The target is NapD from Rhizobium, a chaperone for periplasmic nitrate reductase. Its binding site spans two helices and neighbouring loops, where charged side chains lie among nonpolar ones.

Target sequence: MVDAPAVWHISSAVVVAHPARAVEVAATIARFPDVEVHAVSGSKIVIVIEGERLGALGDRLIEISALAGVVSANMVFEQTMPQENTP

Starting antibody Fv: VH: EVQLVESGGDLVKPGGSLKLSCAASGFTFSEYDMSWVRQTPDKRLEWVATISKTGLQQYYPDTVKGRFTISRDNAKNTLYLQMSSLKSEDTAMYYCTRNFNEDGIPTGDFDYWGQGTSVTVSS VL: NIMMTQSPSSLAVSAGEKVTMNCKSSQSLVEKITGKNYLAWYQQKPGQSPKLLIYWASTRYSGVPDRFTGSGSGTDFTLTISSVQTEDLAVYYCHQSLIFPPLTFGGGTKLEIK

Folding the sequences together gives this model.
């Protein structure tokens, strides 16, 4: 049996942090291997989360929302696509 | 004082299974990510697994992915490593480790290590 | 995967001497938001578990004597012991934590005291 079809999920989100803690929060989020920090502007941090399983992206947002200094974390875009060239 | 005490290491045959435990005390266990790191007989250190403080995220190197499962019980202050399909390459001293944060930022390093529990995989 | 190469594999010095050992990573360990290098040094004395000495390339962990100095950035890192003591007999490992999975250790440098 061939492995399940390879799909890739991409979600972008805006994380709102207390202004005095935004750099610390961004640095913490950057330590997650499935997350890339794209911008930090004042209290707002724009991130991209990627992975093989949509549930994992949601779990990551829950963990980010629970970080000290985070006011909110909201998904603003989601896309599912086939993985390029390989399973 | 911070203490991490591993147990469950044994001699097992290739293909066998084993579950390691780590009893944690002296700190608020549920506030820390935790890891397993092993030391092979040639003294090389290898990261084996990390679990987030909530238990929602687990990470593994390709060498053990699919064969090992890290888990935790925050009510019991206990970290686990379920190992299956064991190979001779898995022979090592297994250390329970606490992930270290500085100023709220994960360093990815391990500031407390247990004494280790020995796993030998041999025919 | 990031490869971590340590040199020398072993060395022996007299107490009081200065020791330098090196760690090289196959990729830069600089985290772009903070500029920190995610490189650590661990000490493992005979019969003991490893202990964290240095994190973020140059920050001493609590309780570590100031004779231990971490330096370097990017791909090239150095641990220096300014005046070696007899209790410094150990294997020293570097460790990168910028890119995982996997987290990776160097092969170690064994320090002996004559």
């Amino acid at each position: 049996m061939v492995d399940a079809p390879a799909v890739w999920h991409i979600s972008s989100a805006v994380v709102v942090a207390h202004p005095a803690r935004a750099v610390e929060v961004a640095a913490t989020i950057a330590r997650f291997p499935d997350v890339e920090v794209h911008a930090v502007s004042g209290s707002k941090i724009v991130i991209v989360i990627e992975g093989e399983r949509l549930g994992a992206l949601g779990d990551r947002l829950i963990e980010i929302s629970a970080l000290a200094g985070v006011v909110s974390a909201n998904m603003v875009f989601e896309q599912t696509m086939p993985q390029e060239n390989t399973p | 004082e911070v203490q991490l005490v591993e147990s469950g290491g044994d001699l097992v045959k290739p293909g066998g299974s084993l579950k390691l435990s780590c009893a944690a005390s002296g700190f608020t266990f549920s506030e820390y990510d935790m890891s397993w790191v092993r030391q092979t007989p040639d003294k090389r250190l290898e990261w084996v697994a990390t679990i987030s403080k909530t238990g929602l995220q687990q990470y593994y190197p390709d060498t053990v992915k699919g064969r090992f499962t890290i888990s935790r019980d925050n009510a019991k202050n206990t970290l686990y490593l379920q190992m299956s399909s064991l190979k001779s390459e898995d022979t090592a001293m297994y250390y329970c480790t606490r992930n270290f944060n500085e100023d709220g930022i994960p360093t990815g390093d391990f500031d407390y290590w247990g004494q280790g529990t020995s796993v030998t995989v041999s025919s | 995967n990031i490869m971590m190469t340590q040199s020398p594999s072993s060395l022996a010095v007299s107490a009081g001497e200065k020791v330098t050992m090196n760690c090289k990573s196959s990729q830069s360990l600089v985290e772009k938001i903070t500029g920190k290098n995610y490189l650590a040094w661990y000490q493992q004395k005979p019969g003991q578990s490893p202990k964290l000495l240095i994190y973020w390339a140059s920050t001493r962990y609590s309780g570590v004597p100031d004779r231990f100095t971490g330096s370097g950035s990017g791909t090239d890192f150095t641990l220096t012991i300014s005046s070696v003591q007899t209790e410094d007999l150990a294997v020293y490992y570097c460790h990168q934590s910028l890119i995982f999975p996997p987290l990776t250790f160097g092969g170690g440098t064994k320090l002996e005291i004559k």

All structures and binding outcomes here are computed, and none comes from measurement. Numbering is sequential along each chain. Binder residues carry VH or VL, and unprefixed residues are the target's.

At the start, VH CDR2 faces R60 and E63, VH CDR3 lies against A27, T28 and R31, and the VL loops gather around R31 and P33. Each variant is compared with the parent sequence, meaning the best design so far.

## Variant 1: VL CDR1

Is VL E31V deleterious to binding? Yes, it is predicted to be. The glutamate only grazes A30 and R31, yet with valine no reliable complex emerges. A negative charge near R31 may matter more than the light contact suggests.

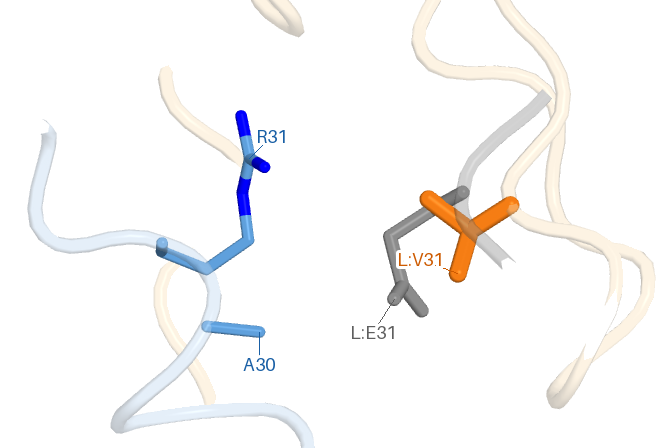
VL E31V overlaid on the parent pose near A30 and R31, with the old side chain gray, the new one orange and target residues blue. In every panel, a dashed line is a polar contact in that particular model; a bond that most other predictions lack is treated as absent in the text.

## Variant 2: VH CDR2

Does VH Q57S impair binding? No, it improves predicted binding. Glutamine rests against R60 and E63, whereas serine hydrogen-bonds to both. A short hydroxyl side chain seems to fit this charged pair better, and the substitution enters the parent sequence.

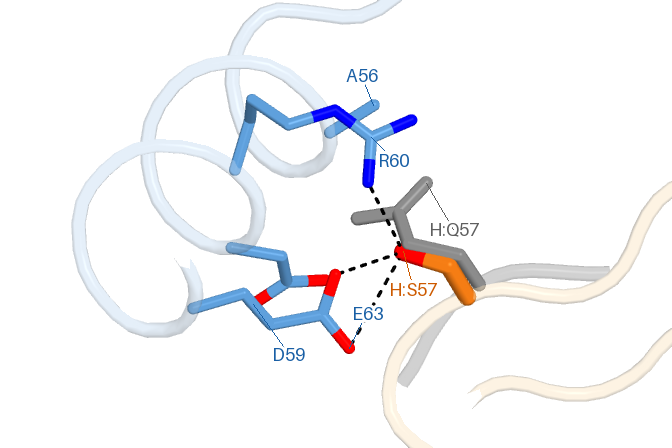
VH Q57S with A56, D59, R60 and E63.

## Variant 3: VH CDR2 and VL CDR1

Should VH L56Y/VL Y38Q be considered a downgrade? Yes, a large one in the prediction. In the parent, the leucine lies against I62 and E63, and the tyrosine against R31. The variant cannot be placed with confidence. Crowding in VH or the lost ring in VL could be responsible, but the pair does not separate them.

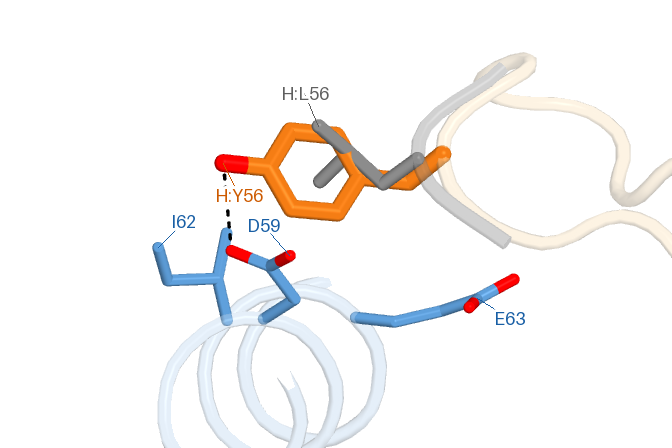
VH L56Y with D59, I62 and E63.

## Variant 4: VH CDR2 and VL CDR1

Following VH S57K/VL K32L, how does the binder compare with its parent? It is predicted to bind far worse, with no dependable pose. The serine's hydrogen bonds to R60 and E63 are given up for a long, positive side chain beside R60. That is a plausible cause, although VL K32, which just brushes E36 and V37, changes too.

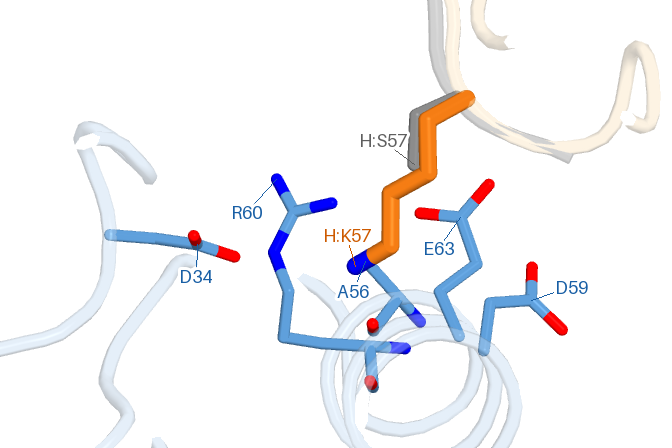
VH S57K overlaid on the parent pose near D59, R60 and E63.

## Variant 5: VH CDR2

What is the predicted effect of VH L56H/VH Y59V? Negative, and strongly so. Histidine brings polarity where leucine meets I62 and E63. Valine lacks both the ring that covers P33 and the hydroxyl that can bond to R60. Either change might explain why no convincing complex forms.

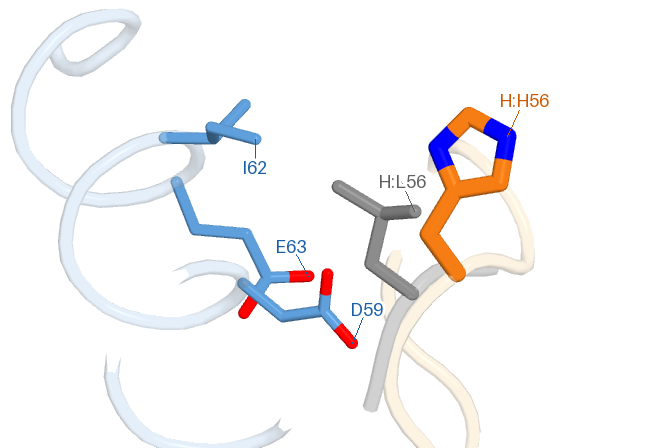
VH L56H overlaid on the parent pose near D59, I62 and E63.

## Variant 6: VH CDR2

Is VH Y59D deleterious to binding? Yes, severely so in the model, which finds no reliable pose. This substitution isolates the tyrosine. Aspartate could in principle pair with R60, but its charge apparently cannot replace a ring that lies on P33 while reaching that arginine.

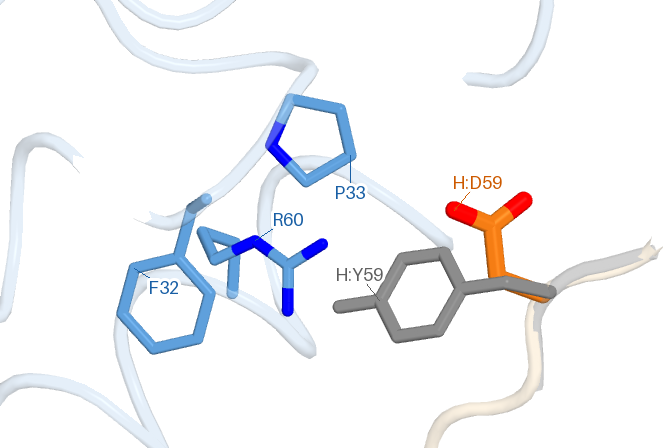
VH Y59D overlaid on the parent pose near F32, P33 and R60.

## Variant 7: VL CDR1 and CDR3

Does VL T34N/VL I99N impair binding? No, predicted binding improves. VL T34 scarcely reaches A27, whereas asparagine sits against A27 and E24 and hydrogen-bonds to the latter. VL K36 also gains a salt bridge to E24, and VL L98 settles against R31.

VL position 99 has no lasting target contact before or after. The contacts therefore point to VL N34, though neither substitution is tested alone. Both are carried forward.

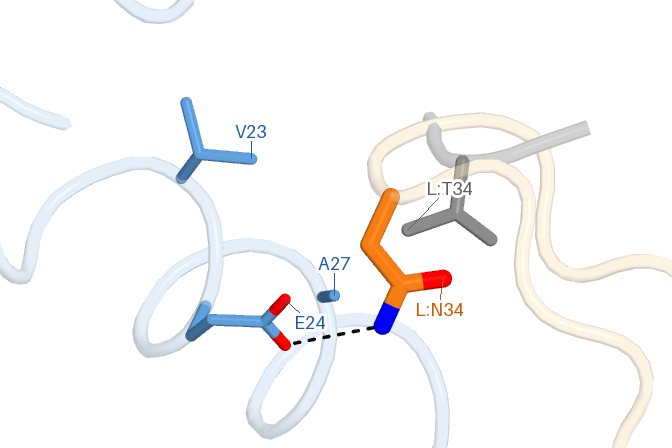
VL T34N with V23, E24 and A27.

## Variant 8: VL CDR1

Should VL Y38R count as a downgrade? Yes, it is a predicted downgrade. Arginine still touches R31, as tyrosine does, but the neighbouring positive charges probably repel. Packing is lost between VL N34 and A27, VL L98 and R31, and VL F100 and P33. A regained hydrogen bond from VH S57 to E63 does not compensate.

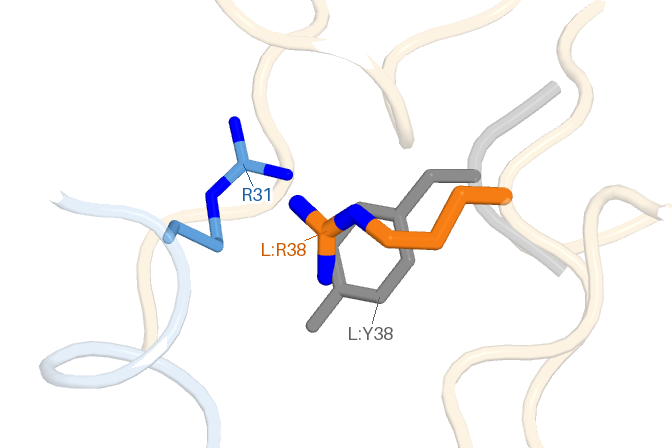
VL Y38R with R31.

## Variant 9: VH CDR2 and CDR3

Following VH Y59A/VH G104Q, how does the binder compare? Its modelled binding is far worse. Alanine gives up the tyrosine's hold on P33 and R60, and glutamine finds no stable partner where glycine skims R21 and A68. The binder shifts, losing hydrogen bonds from VH S57 to R60 and from the VH P106 backbone to R31. This fits a need for the tyrosine, though the glycine may also matter.

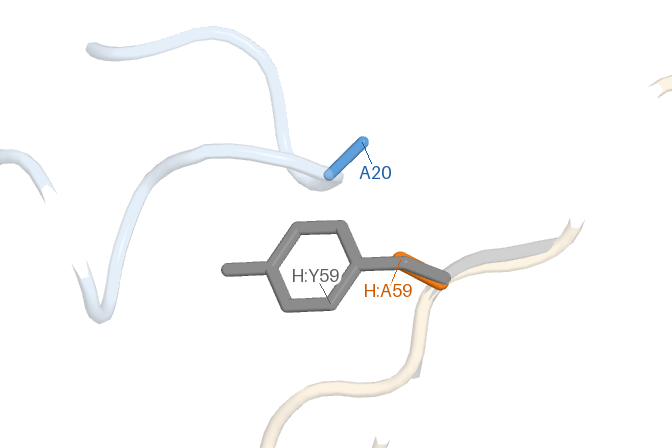
VH Y59A near A20, with the parent binder overlaid on the new pose.

## Variant 10: VH CDR2

What does VH K53Y/VH S57L do to predicted binding? The effect is negative, by a wide margin, and the pose becomes uncertain. In the parent, lysine lies against A66 and hydrogen-bonds to its backbone, while serine bonds to R60. Leucine's side chain cannot hydrogen-bond and tyrosine has a very different shape from lysine, so both polar links may be lost.

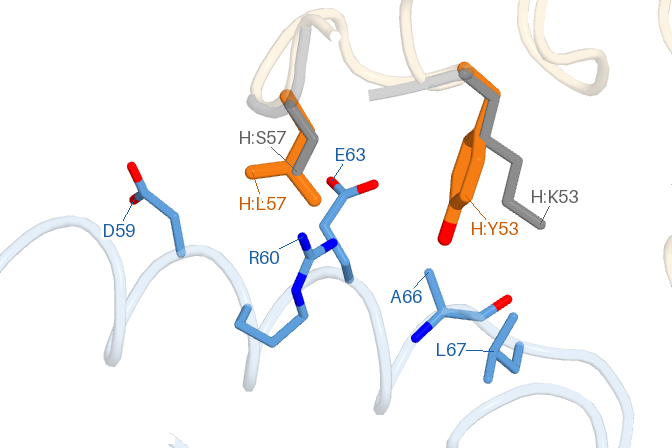
VH K53Y/VH S57L overlaid on the parent pose near R60, E63 and A66.

## Variant 11: VH CDR3

Is VH N99D/VH I105L deleterious? No, it is predicted to be advantageous. Isoleucine meets only E24, while leucine also reaches the nonpolar V25 and L67, perhaps because it branches farther from the backbone. VH P106 gains contact with L67, the VH T107 backbone bonds to R31, and VH S57 bonds to E63, although VH D103 loses its salt bridge to R21.

VH position 99 has no persistent target contact in either form, but could influence the loop's shape. Both substitutions join the parent sequence.

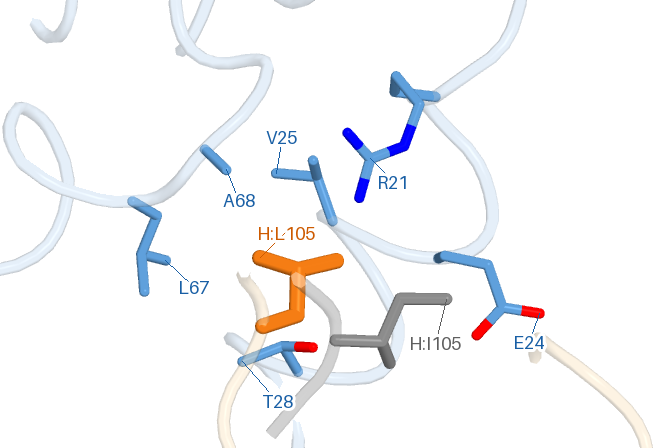
VH I105L with E24, V25, T28 and L67.

## Variant 12: VH CDR3 and VL CDR1

Does VH F100L/VL V30L impair binding? No, predicted binding is left intact. Neither position steadily engages the target before or after, which may explain the tolerance. VH S57 gains a backbone hydrogen bond to E63, while VH L56 loses its packing against D59, and VL E31 against R31. The parent sequence stays.

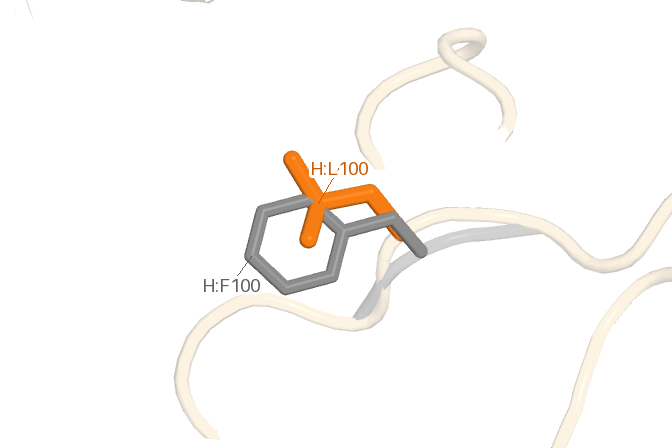
VH F100L, with no target residue close enough to draw.

## Variant 13: VL CDR3

Is VL P101S a downgrade from the parent sequence? Yes, according to the prediction. Proline rests on P33, and serine does not keep that contact. VL F100 also leaves P33, while R31 loses its contact with VL L98 and its bond to the VH P106 backbone. The rigid ring may help position its neighbours in this sequence.

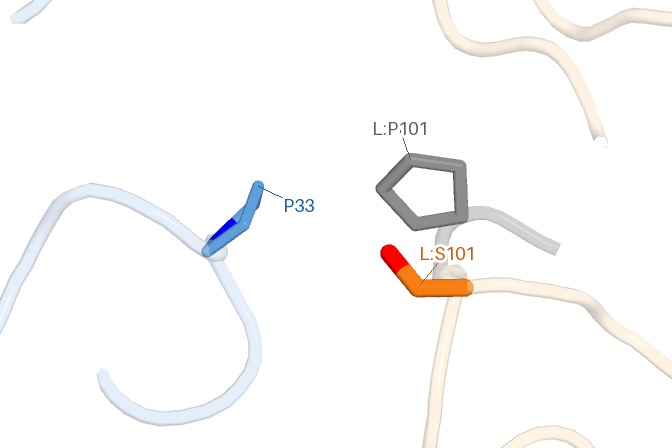
VL P101S with P33.

## Variant 14: VH CDR1

Following VH E31S, how does the binder compare? It is expected to bind comparably. Neither glutamate nor serine holds a target contact here, so the charge appears dispensable. The substitution is not kept.

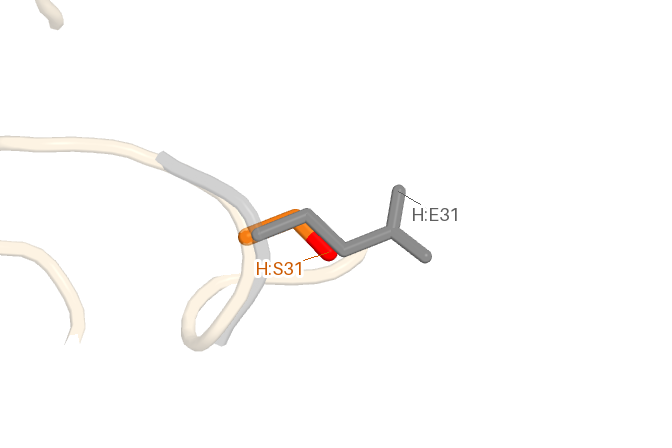
VH E31S, with no target residue within drawing range.

## Variant 15: Both CDR3 loops

What is the computed effect of VH L105E/VL F100V? Negative, and heavily so, with no trustworthy pose. Glutamate replaces the leucine that meets E24, V25 and L67, probably putting charge beside both an acid and a nonpolar patch. Valine removes the ring that touches P33, and its share of the loss is unresolved.

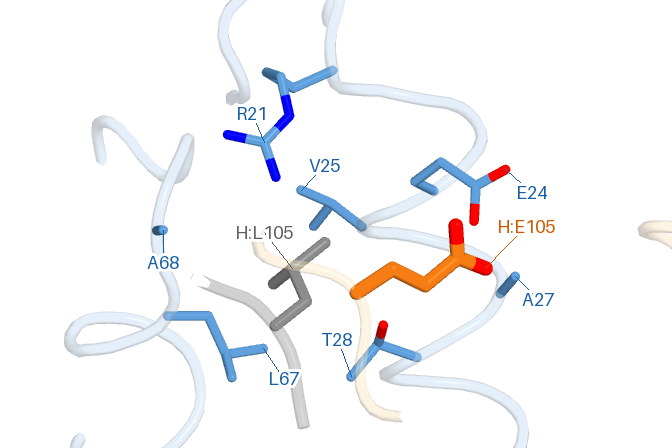
VH L105E overlaid on the parent pose near E24, V25 and L67.

## Variant 16: VL CDR3

Is VL F100Y deleterious? No, it is predicted to be neutral. Phenylalanine lies against P33, whereas tyrosine lies against R31, which loses its contact with VL L98. The aromatic ring seems able to trade partners at little cost. The parent sequence is retained.

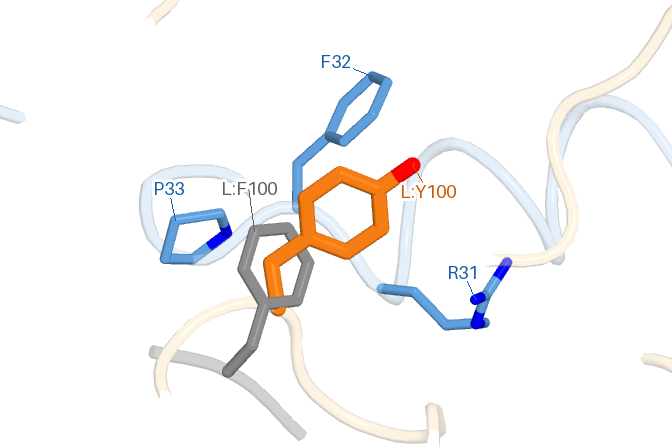
VL F100Y with R31, F32 and P33.

## Variant 17: VH CDR2 and VL CDR3

Does VH Q58K/VL P101S impair binding? No, modelled binding is about the same, and the parent sequence stands. Serine only brushes P33, and the contacts of VL F100 with P33 and the VH P106 backbone with R31 are again lost. However, VH Y59 now leans on R60, and VH S57 gains a backbone bond to E63.

Since VL P101S alone is unfavourable, VH Q58K appears to compensate. VH position 58 has no steady target contact in either form, so the mechanism is unclear.

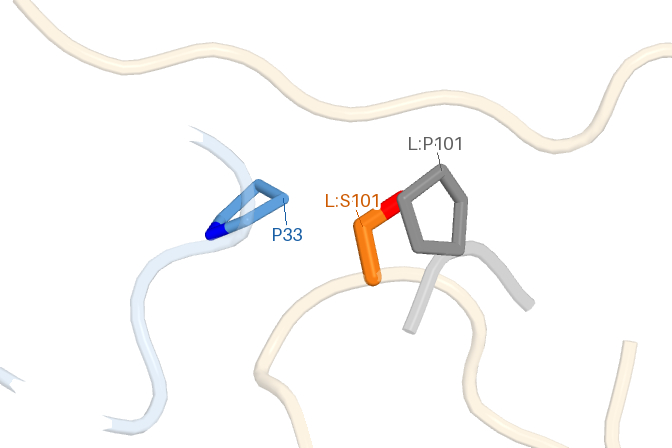
VL P101S in the paired variant, with P33.

## The resulting design

The best design is variant 11, which carries VH Q57S/VH N99D/VH I105L/VL T34N/VL I99N. It is predicted to bind far better than the start, with a confidently modelled interface.

Final sequence: VH: EVQLVESGGDLVKPGGSLKLSCAASGFTFSEYDMSWVRQTPDKRLEWVATISKTGLSQYYPDTVKGRFTISRDNAKNTLYLQMSSLKSEDTAMYYCTRDFNEDGLPTGDFDYWGQGTSVTVSS VL: NIMMTQSPSSLAVSAGEKVTMNCKSSQSLVEKINGKNYLAWYQQKPGQSPKLLIYWASTRYSGVPDRFTGSGSGTDFTLTISSVQTEDLAVYYCHQSLNFPPLTFGGGTKLEIK

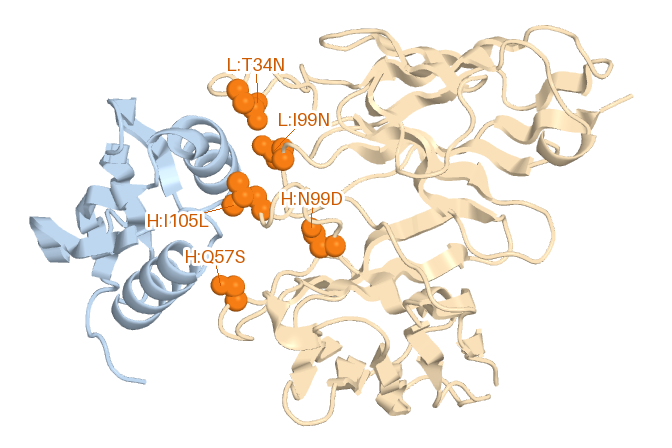
The final complex, with the target pale blue, the binder pale orange and side chains that differ from the start as orange spheres.

## What the predictions favour

Around R60 and E63, the predictions favour small hydrogen-bonding side chains, as at VH S52, VH T54 and VH S57, together with VH Y59 bridging R60 and P33. VH K53 and VH L56 extend this contact along the helix, though their replacements are tested only in pairs. At V25 and L67, the favoured design places a nonpolar leucine, VH L105, while VL N34 and VL K36 give E24 polar and positive partners.

Around R31, the predictions prefer acidic VL E31 and aromatic VL Y38, supported by backbone hydrogen bonds from both CDR3 loops. Near P33, either phenylalanine or tyrosine serves at VL position 100, and proline is the safer choice at VL position 101.

They argue against removing VH Y59, putting long or bulky side chains at VH position 57, and placing positive charge beside R31. Less directly, they also disfavour an acid at VH position 105, next to E24.